Researcher: The site on this HicB-like antitoxin domain from Planctomycetota mixes oily side chains, exposed backbone and charges of both signs. How does an 81-residue minibinder cover the oily parts without burying polar groups unpaired?

The target sequence: MQSKDLTKILKEDVLRKAEKIVAGYKITIEPNQRFSFVGSAVEFPTVLGRGKTQEECLKDTQEALKVAAATMLHFGGNPPKPAPAQSRTEQVNVRVTSAEKDLMTKAAKSLGFRGVGDFIRNTIMECVKSITGA

The starting binder: EKEPLTIREFAKLAQGLITILTHPEFIKNPEEVVELFKEFAKKFLEQPNPEKEEAIDRLIEALDRAGYDDPEEVLEEFIKD

Co-folded model of the target and the binder:
Amino acid sequence: MQSKDLTKILKEDVLRKAEKIVAGYKITIEPNQRFSFVGSAVEFPTVLGRGKTQEECLKDTQEALKVAAATMLHFGGNPPKPAPAQSRTEQVNVRVTSAEKDLMTKAAKSLGFRGVGDFIRNTIMECVKSITGA
Amino acid sequence: EKEPLTIREFAKLAQGLITILTHPEFIKNPEEVVELFKEFAKKFLEQPNPEKEEAIDRLIEALDRAGYDDPEEVLEEFIKD
């Protein structure tokens, strides 16, 4: 498959299906020094919208989420289902020694993670997937 | 009639590709996604365009949110091949 067929990837049927899925996503808009406003959804944490106003940012975020979901559908993936009752509102706290934190921080950087929190979450969720077979 | 994708439309598609690349559990064949991202990056980097800088900034922010400590270096590595 060639990337030159991108208009086929964005077919109306796939876009319509993606739009229905992302319609249930809760969009959070936050001020941001670089972009004025940044929009995101917990279901798709790496997708962002941006805009000079909150309205522009909302529209950009909605479109970005729709395109990301459509792209995932095209490659045979499954976009995350909307989580209207379940969002990342929970924290799990653990106390570590200074030496443990330093090792975790160095490992996170060595493996290309943004920071310790992202490293911990991804590593633990991979372990959970292995246990559950997901 | 559909028109060719604009640079802004390509940037949004690239965010989808970045999402897939950082979560390979979502796809069956990540090699196709890597190839498509490289072709997209070449098209962006070859064009002098004000929207190019905005698109690059958006990609860098998406990589940062994916948990990469050095998103500029990661982007360069994706297009080095």

Modeller: Its first helix lies against target Val67, Thr71 and Phe75, its second reaches target Leu6 and Phe75, and its third faces target Leu48 and Arg50. All structures and binding changes here are computed, not measured.

Researcher: Each candidate edits the template, the best binder so far. What happens with phenylalanine 10 to arginine, leucine 36 to glutamate and tyrosine 68 to methionine?

Modeller: That candidate is predicted to bind worse. In the template, Leu36 on the second helix rests against target Leu6 and Phe75, while Phe10 and Tyr68 only graze the target. The candidate cannot be placed reliably. Two new charges near oily surface may be costly, but no edit is isolated.

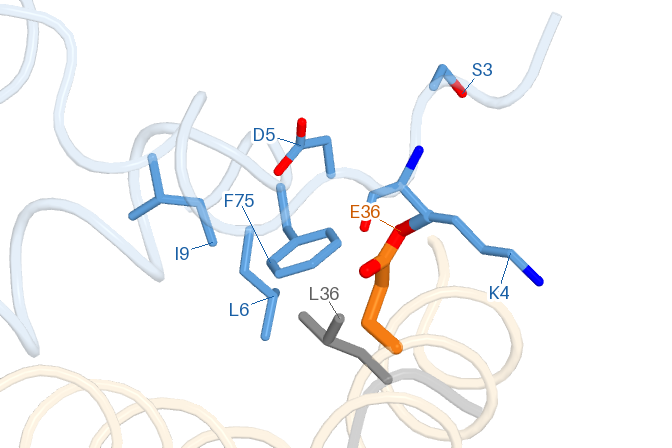
Leucine 36 to glutamate, with the old side chain gray, the new one orange, and target residues including Leu6 and Phe75 blue. Dashes in these pictures mark polar contacts in a single prediction; the text goes by what most predictions agree on, which may be fewer bonds.

Researcher: And threonine 19 to phenylalanine, in the first helix?

Modeller: Predicted binding is stronger, and this becomes the template. Thr19 touches target Phe44 and hydrogen-bonds to target Thr46. The ring gives up that bond but spreads across target Phe44, Pro45, Thr46, Met72 and Pro80. Covering this largely nonpolar patch apparently outweighs the loss, along with that of a hydrogen bond from binder Gln15.

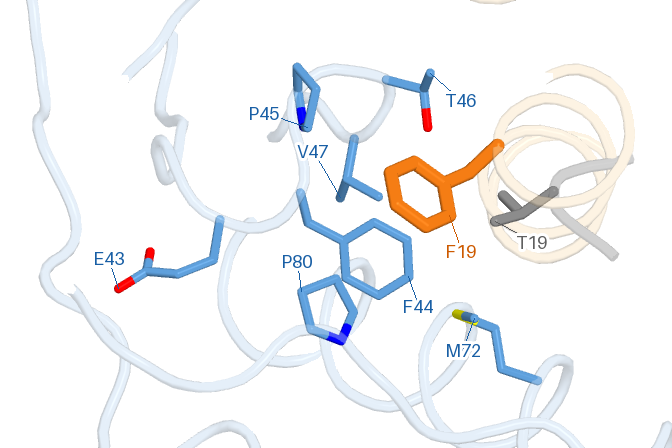
Threonine 19 to phenylalanine, among target Phe44, Pro45, Thr46, Met72 and Pro80.

Researcher: What about leucine 13 to tyrosine?

Modeller: It is predicted to bind far worse. Leu13, on the first helix, lightly brushes target Leu6, Val67 and Thr71, and with tyrosine no dependable complex emerges. A rigid ring tipped with a hydroxyl may not fit between them.

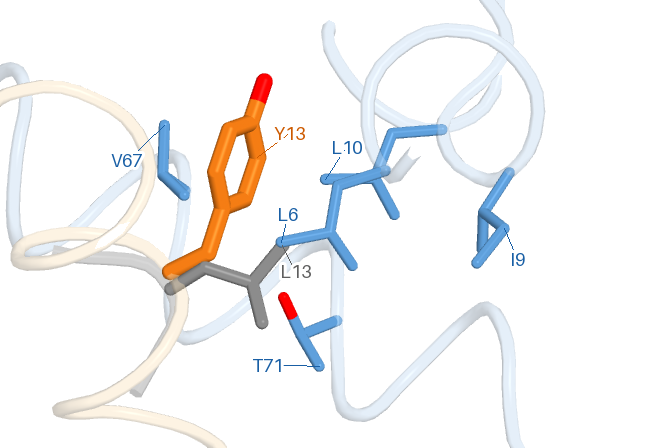
Leucine 13 to tyrosine, near target Leu6, Val67 and Thr71.

Researcher: Lysine 2 to threonine, in the opening loop?

Modeller: Predicted binding is about the same, so the template stands. Lys2 leans on target Thr7, whereas threonine makes no lasting contact. That peripheral touch seems to be worth little.

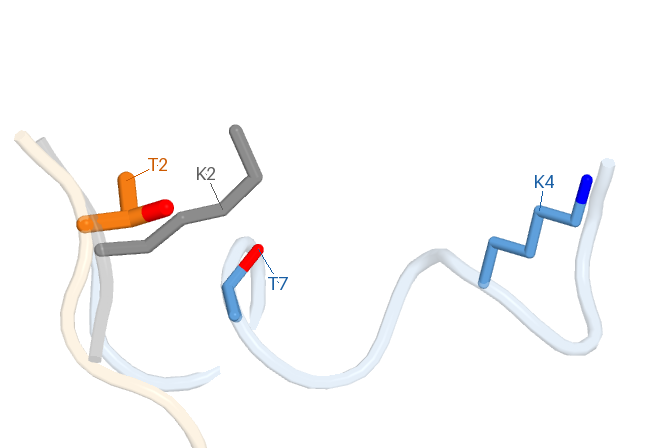
Lysine 2 to threonine, near target Lys4 and Thr7.

Researcher: How about glutamate 3 to threonine, phenylalanine 19 to leucine and glutamate 54 to aspartate?

Modeller: Together they are predicted to diminish binding. Leu19 still reaches target Phe44 and Met72 but lets go of Pro45, Thr46 and Pro80. Asp54 keeps the salt bridge to target Arg50 with less packing, and Thr3 loses a faint touch on target Thr7. Reduced coverage at 19 is a plausible cause, though the other edits may share the blame.

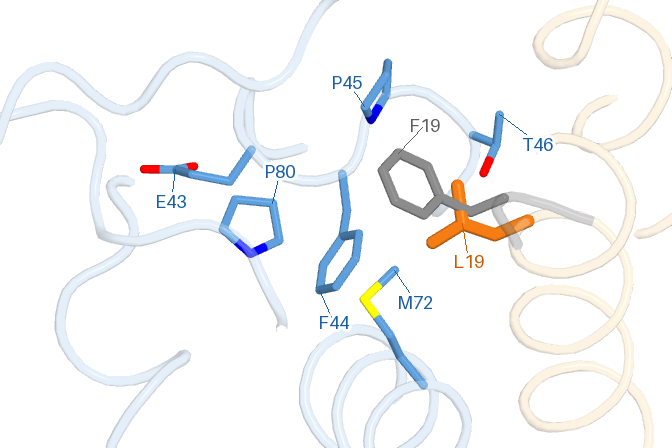
Phenylalanine 19 to leucine, beside target Phe44, Pro45, Thr46, Met72 and Pro80.

Researcher: What does glutamate 54 to tyrosine do, on the third helix?

Modeller: It leaves predicted binding essentially unchanged and is not kept. The salt bridge to target Arg50 disappears, and tyrosine only skims target Arg50 and Asp60. Elsewhere, binder Gln15 regains its hydrogen bond to the backbone of target Leu48. Either that compensates, or the bridge adds little, as is common where water competes for charges.

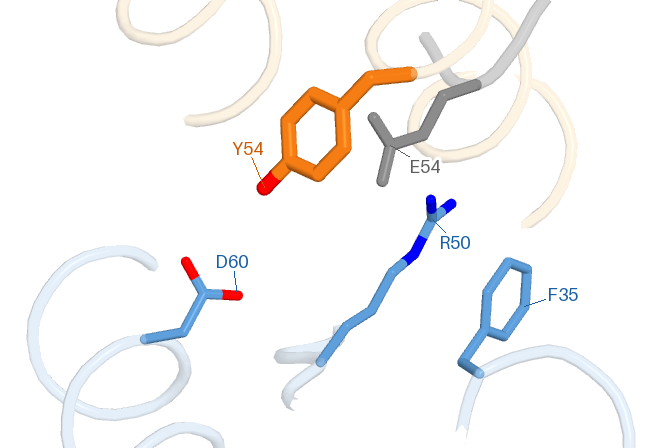
Glutamate 54 to tyrosine, near target Phe35, Arg50 and Asp60.

Researcher: And leucine 21 to isoleucine, glutamate 54 to histidine and glutamate 61 to arginine?

Modeller: This candidate is predicted to bind better, and all three edits enter the template. His54 lies against target Arg50, with a hydrogen bond replacing the salt bridge. Arg61 rests on target Leu48, as glutamate does, and neither residue at 21 holds a target contact. Binder Leu5 and Leu13 gain contacts with target Leu10 and Val67 respectively, and binder Gln15 bonds to the target backbone. No single edit can take the credit.

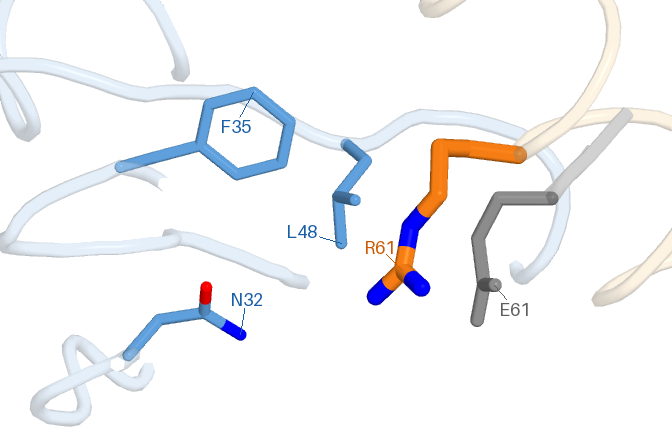
Glutamate 61 to arginine, near target Asn32, Phe35 and Leu48.

Researcher: Asparagine 29 to methionine?

Modeller: Predicted binding is much weaker, and the binder's placement becomes uncertain. Asn29 has no persistent target contact, so the contacts do not explain this. It sits in the loop before the second helix, where asparagine might help shape the turn.

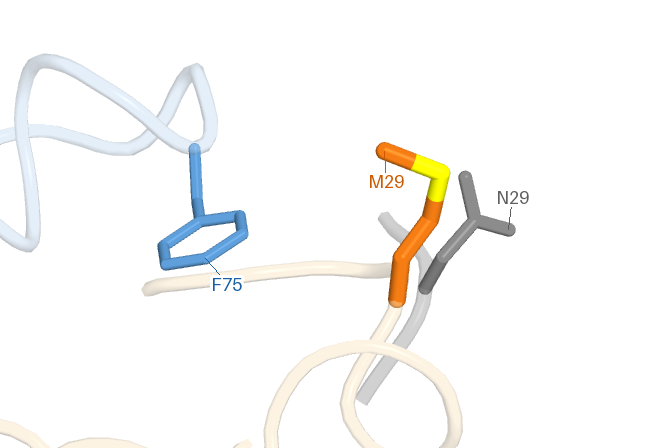
Asparagine 29 to methionine, with target Phe75.

Researcher: What about isoleucine 20 to phenylalanine, phenylalanine 40 to isoleucine and arginine 65 to tryptophan?

Modeller: The combination is predicted to diminish binding sharply. In the template, Ile20 meets target Met72, Phe40 meets target Leu6, and Arg65 lies along target Leu48 while hydrogen-bonding to the backbone of target Pro45. No trustworthy arrangement remains afterwards. Reshaping three contact points at once may spoil the fit, but their separate costs are unknown.

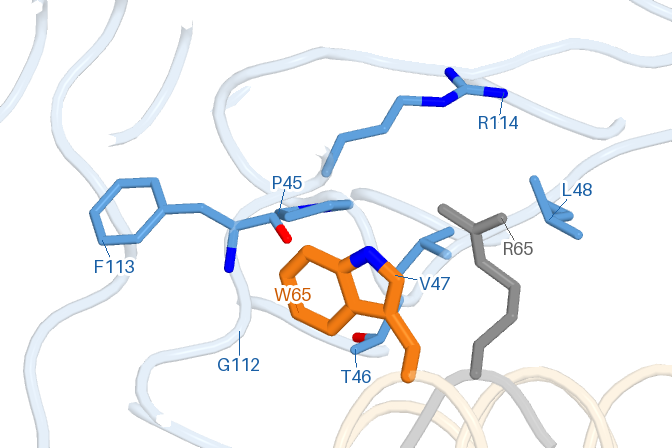
Arginine 65 to tryptophan, near target Pro45, Thr46 and Leu48.

Researcher: And histidine 54 back to glutamate?

Modeller: Predicted binding hardly moves, and histidine stays. A salt bridge to target Arg50 replaces the hydrogen bond and packing. This position seems tolerant, which suggests that the earlier three-edit gain owes more to binder Ile21, Arg61 or both.

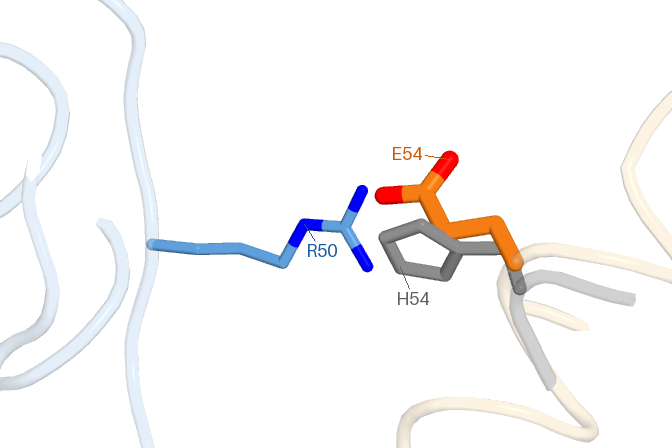
Histidine 54 to glutamate, beside target Arg50.

Researcher: Isoleucine 18 to lysine, in the first helix?

Modeller: The candidate is predicted to bind much worse, with no well-defined position on the target. Ile18 makes only glancing contact with target Thr46, too little to explain the drop. Lysine may bring a charge into a sheltered spot or disturb the binder's own packing.

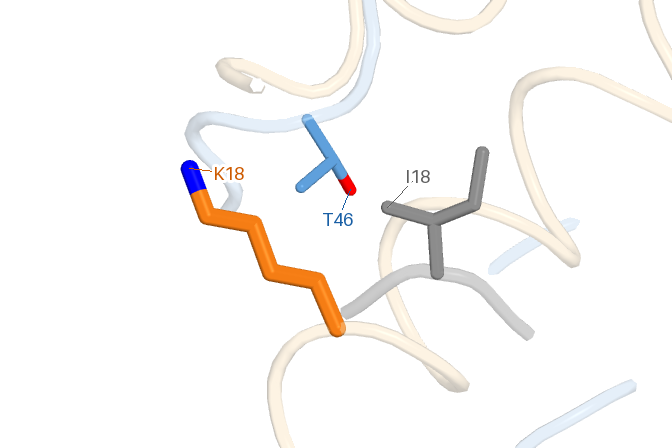
Isoleucine 18 to lysine near target Thr46, with the variant overlaid on the template's pose.

Researcher: How do lysine 12 to isoleucine, phenylalanine 19 to leucine and arginine 61 to tyrosine fare?

Modeller: Predicted binding is far weaker. The template's Lys12 forms a salt bridge with target Asp60 and lies along target Glu63 and Val67, Phe19 covers its nonpolar patch, and Arg61 touches target Leu48. The candidate's docking is unresolved. Removing a positive charge beside two acids and shrinking the side chain at 19 could both matter.

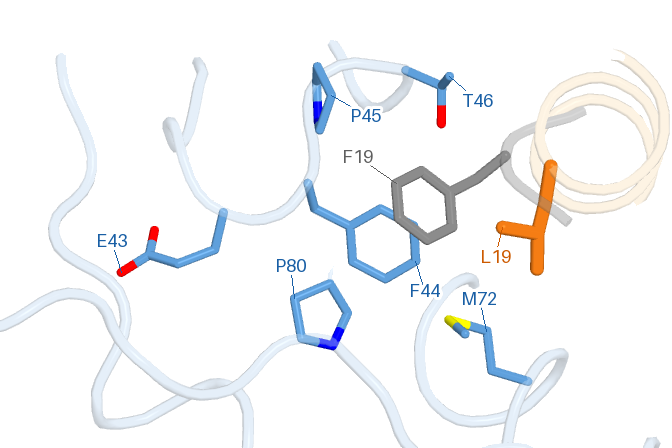
Phenylalanine 19 to leucine near target Phe44, Met72 and Pro80, with the variant overlaid on the template's pose.

Researcher: What about glycine 16 to valine?

Modeller: It is predicted to diminish binding greatly. Gly16 marks where the first helix passes close to target Phe44, Ala68 and Thr71, and with valine no convincing complex forms. A branched side chain probably holds the surfaces apart, so a position with little contact need not have room to spare.

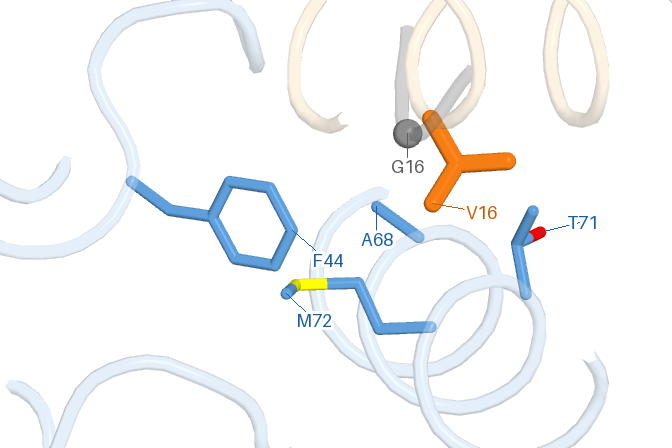
Glycine 16 to valine near target Phe44, Ala68 and Thr71, with the variant overlaid on the template's pose.

Researcher: Phenylalanine 40 to tyrosine, on the second helix?

Modeller: This one is predicted to boost binding and becomes the template. The ring stays against target Leu6, and Tyr40 adds hydrogen bonds to the backbone of target Lys4 and Leu6. The hydroxyl seems to find polar partners without sacrificing the oily contact. Binder Leu13 also gains a backbone hydrogen bond with target Thr71, while losing touch with target Val67.

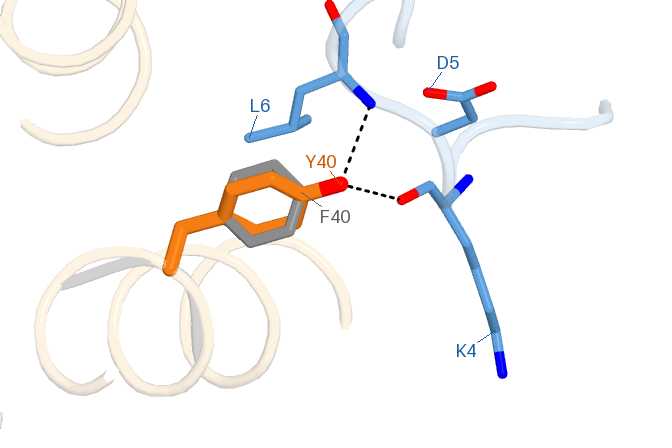
Phenylalanine 40 to tyrosine beside target Lys4, Asp5 and Leu6, with the old binder overlaid on the new pose.

Researcher: And leucine 5 to isoleucine, leucine 13 to isoleucine and phenylalanine 19 to leucine?

Modeller: That candidate is predicted to bind far worse. Ile5 keeps its contact with target Thr7. Ile13 trades target Ile9 for Leu10 and loses the bond to Thr71, while Leu19 retains only target Phe44 and Thr46. The binder shifts, and its Glu32 and Tyr40 lose their hydrogen bonds to the start of the target chain. These edits all preserve oily character, so shape is the likely problem.

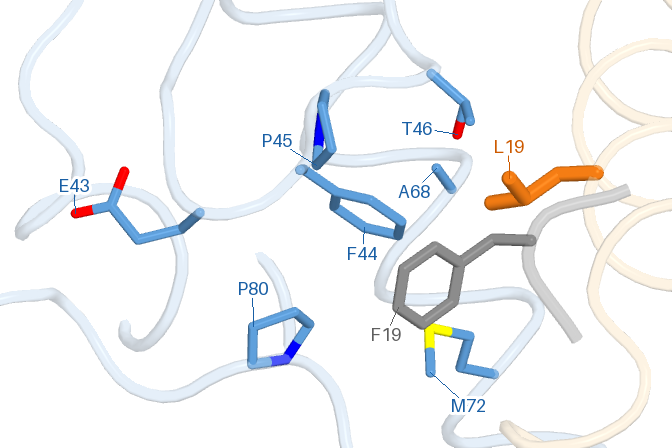
Phenylalanine 19 to leucine, among target Phe44, Pro45, Thr46, Met72 and Pro80.

Researcher: Proline 4 to phenylalanine, in the opening loop?

Modeller: Predicted binding is stronger, so Phe4 joins the template. Both residues merely brush target Thr7, which does not account for the gain. Binder Lys2 now reaches target Leu10, so removing proline's backbone constraint may let the loop settle differently.

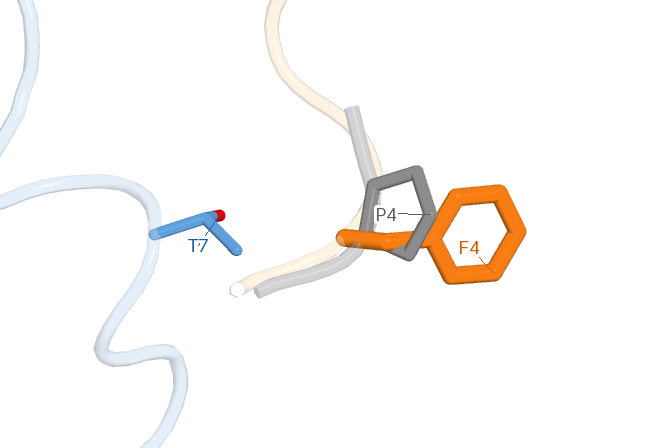
Proline 4 to phenylalanine, near target Thr7.

Researcher: Alanine 62 to glycine, in the third helix?

Modeller: The edit is predicted to diminish binding heavily and is dropped. Ala62 sits against target Thr46, whereas glycine only grazes target Pro45 and Thr46. Binder Leu13 leaves target Leu6 and Thr71 for Val67, and binder Gln15 moves its bond from the target's Leu48 backbone to Thr46. The methyl group may seat the helix, and glycine also tends to destabilize helices.

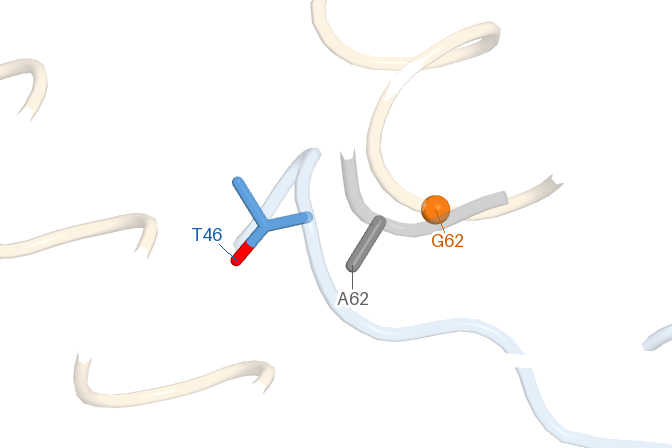
Alanine 62 to glycine beside target Thr46, with the old binder overlaid on the new pose.

Researcher: Which design is best overall?

Modeller: The template carrying Phe4, Phe19, Ile21, Tyr40, His54 and Arg61. It is predicted to bind far better than the start, with a confidently modelled interface.

Its sequence: EKEFLTIREFAKLAQGLIFIITHPEFIKNPEEVVELFKEYAKKFLEQPNPEKEHAIDRLIRALDRAGYDDPEEVLEEFIKD

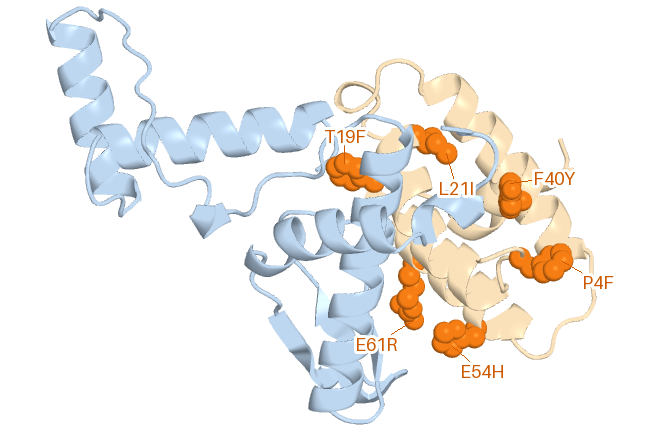
The final complex, with the target pale blue, the binder pale orange and side chains that differ from the start as orange spheres.

Researcher: So what does this target want from a binder?

Modeller: The predictions favor an aromatic ring at binder position 19, spanning target Phe44, Met72 and Pro80, and tyrosine at 40, pairing with the target backbone while covering Leu6. Binder Leu13, Leu17, Ile20 and Leu36 supply the oily surface facing target Leu6, Thr71, Met72 and Phe75. Close approaches suit glycine at binder 16 and alanine at 62. On the polar side, binder Gln15, Arg58 and Arg65 hydrogen-bond to the target backbone, while 54 tolerates histidine, glutamate or tyrosine.

In the binder, the predictions favor phenylalanine over proline at 4 and keeping Asn29, both for unclear reasons. They argue against added bulk at 13 or 16, lysine at 18 and glycine at 62. Leucine at 19 is also suspect, though it appears only alongside other edits.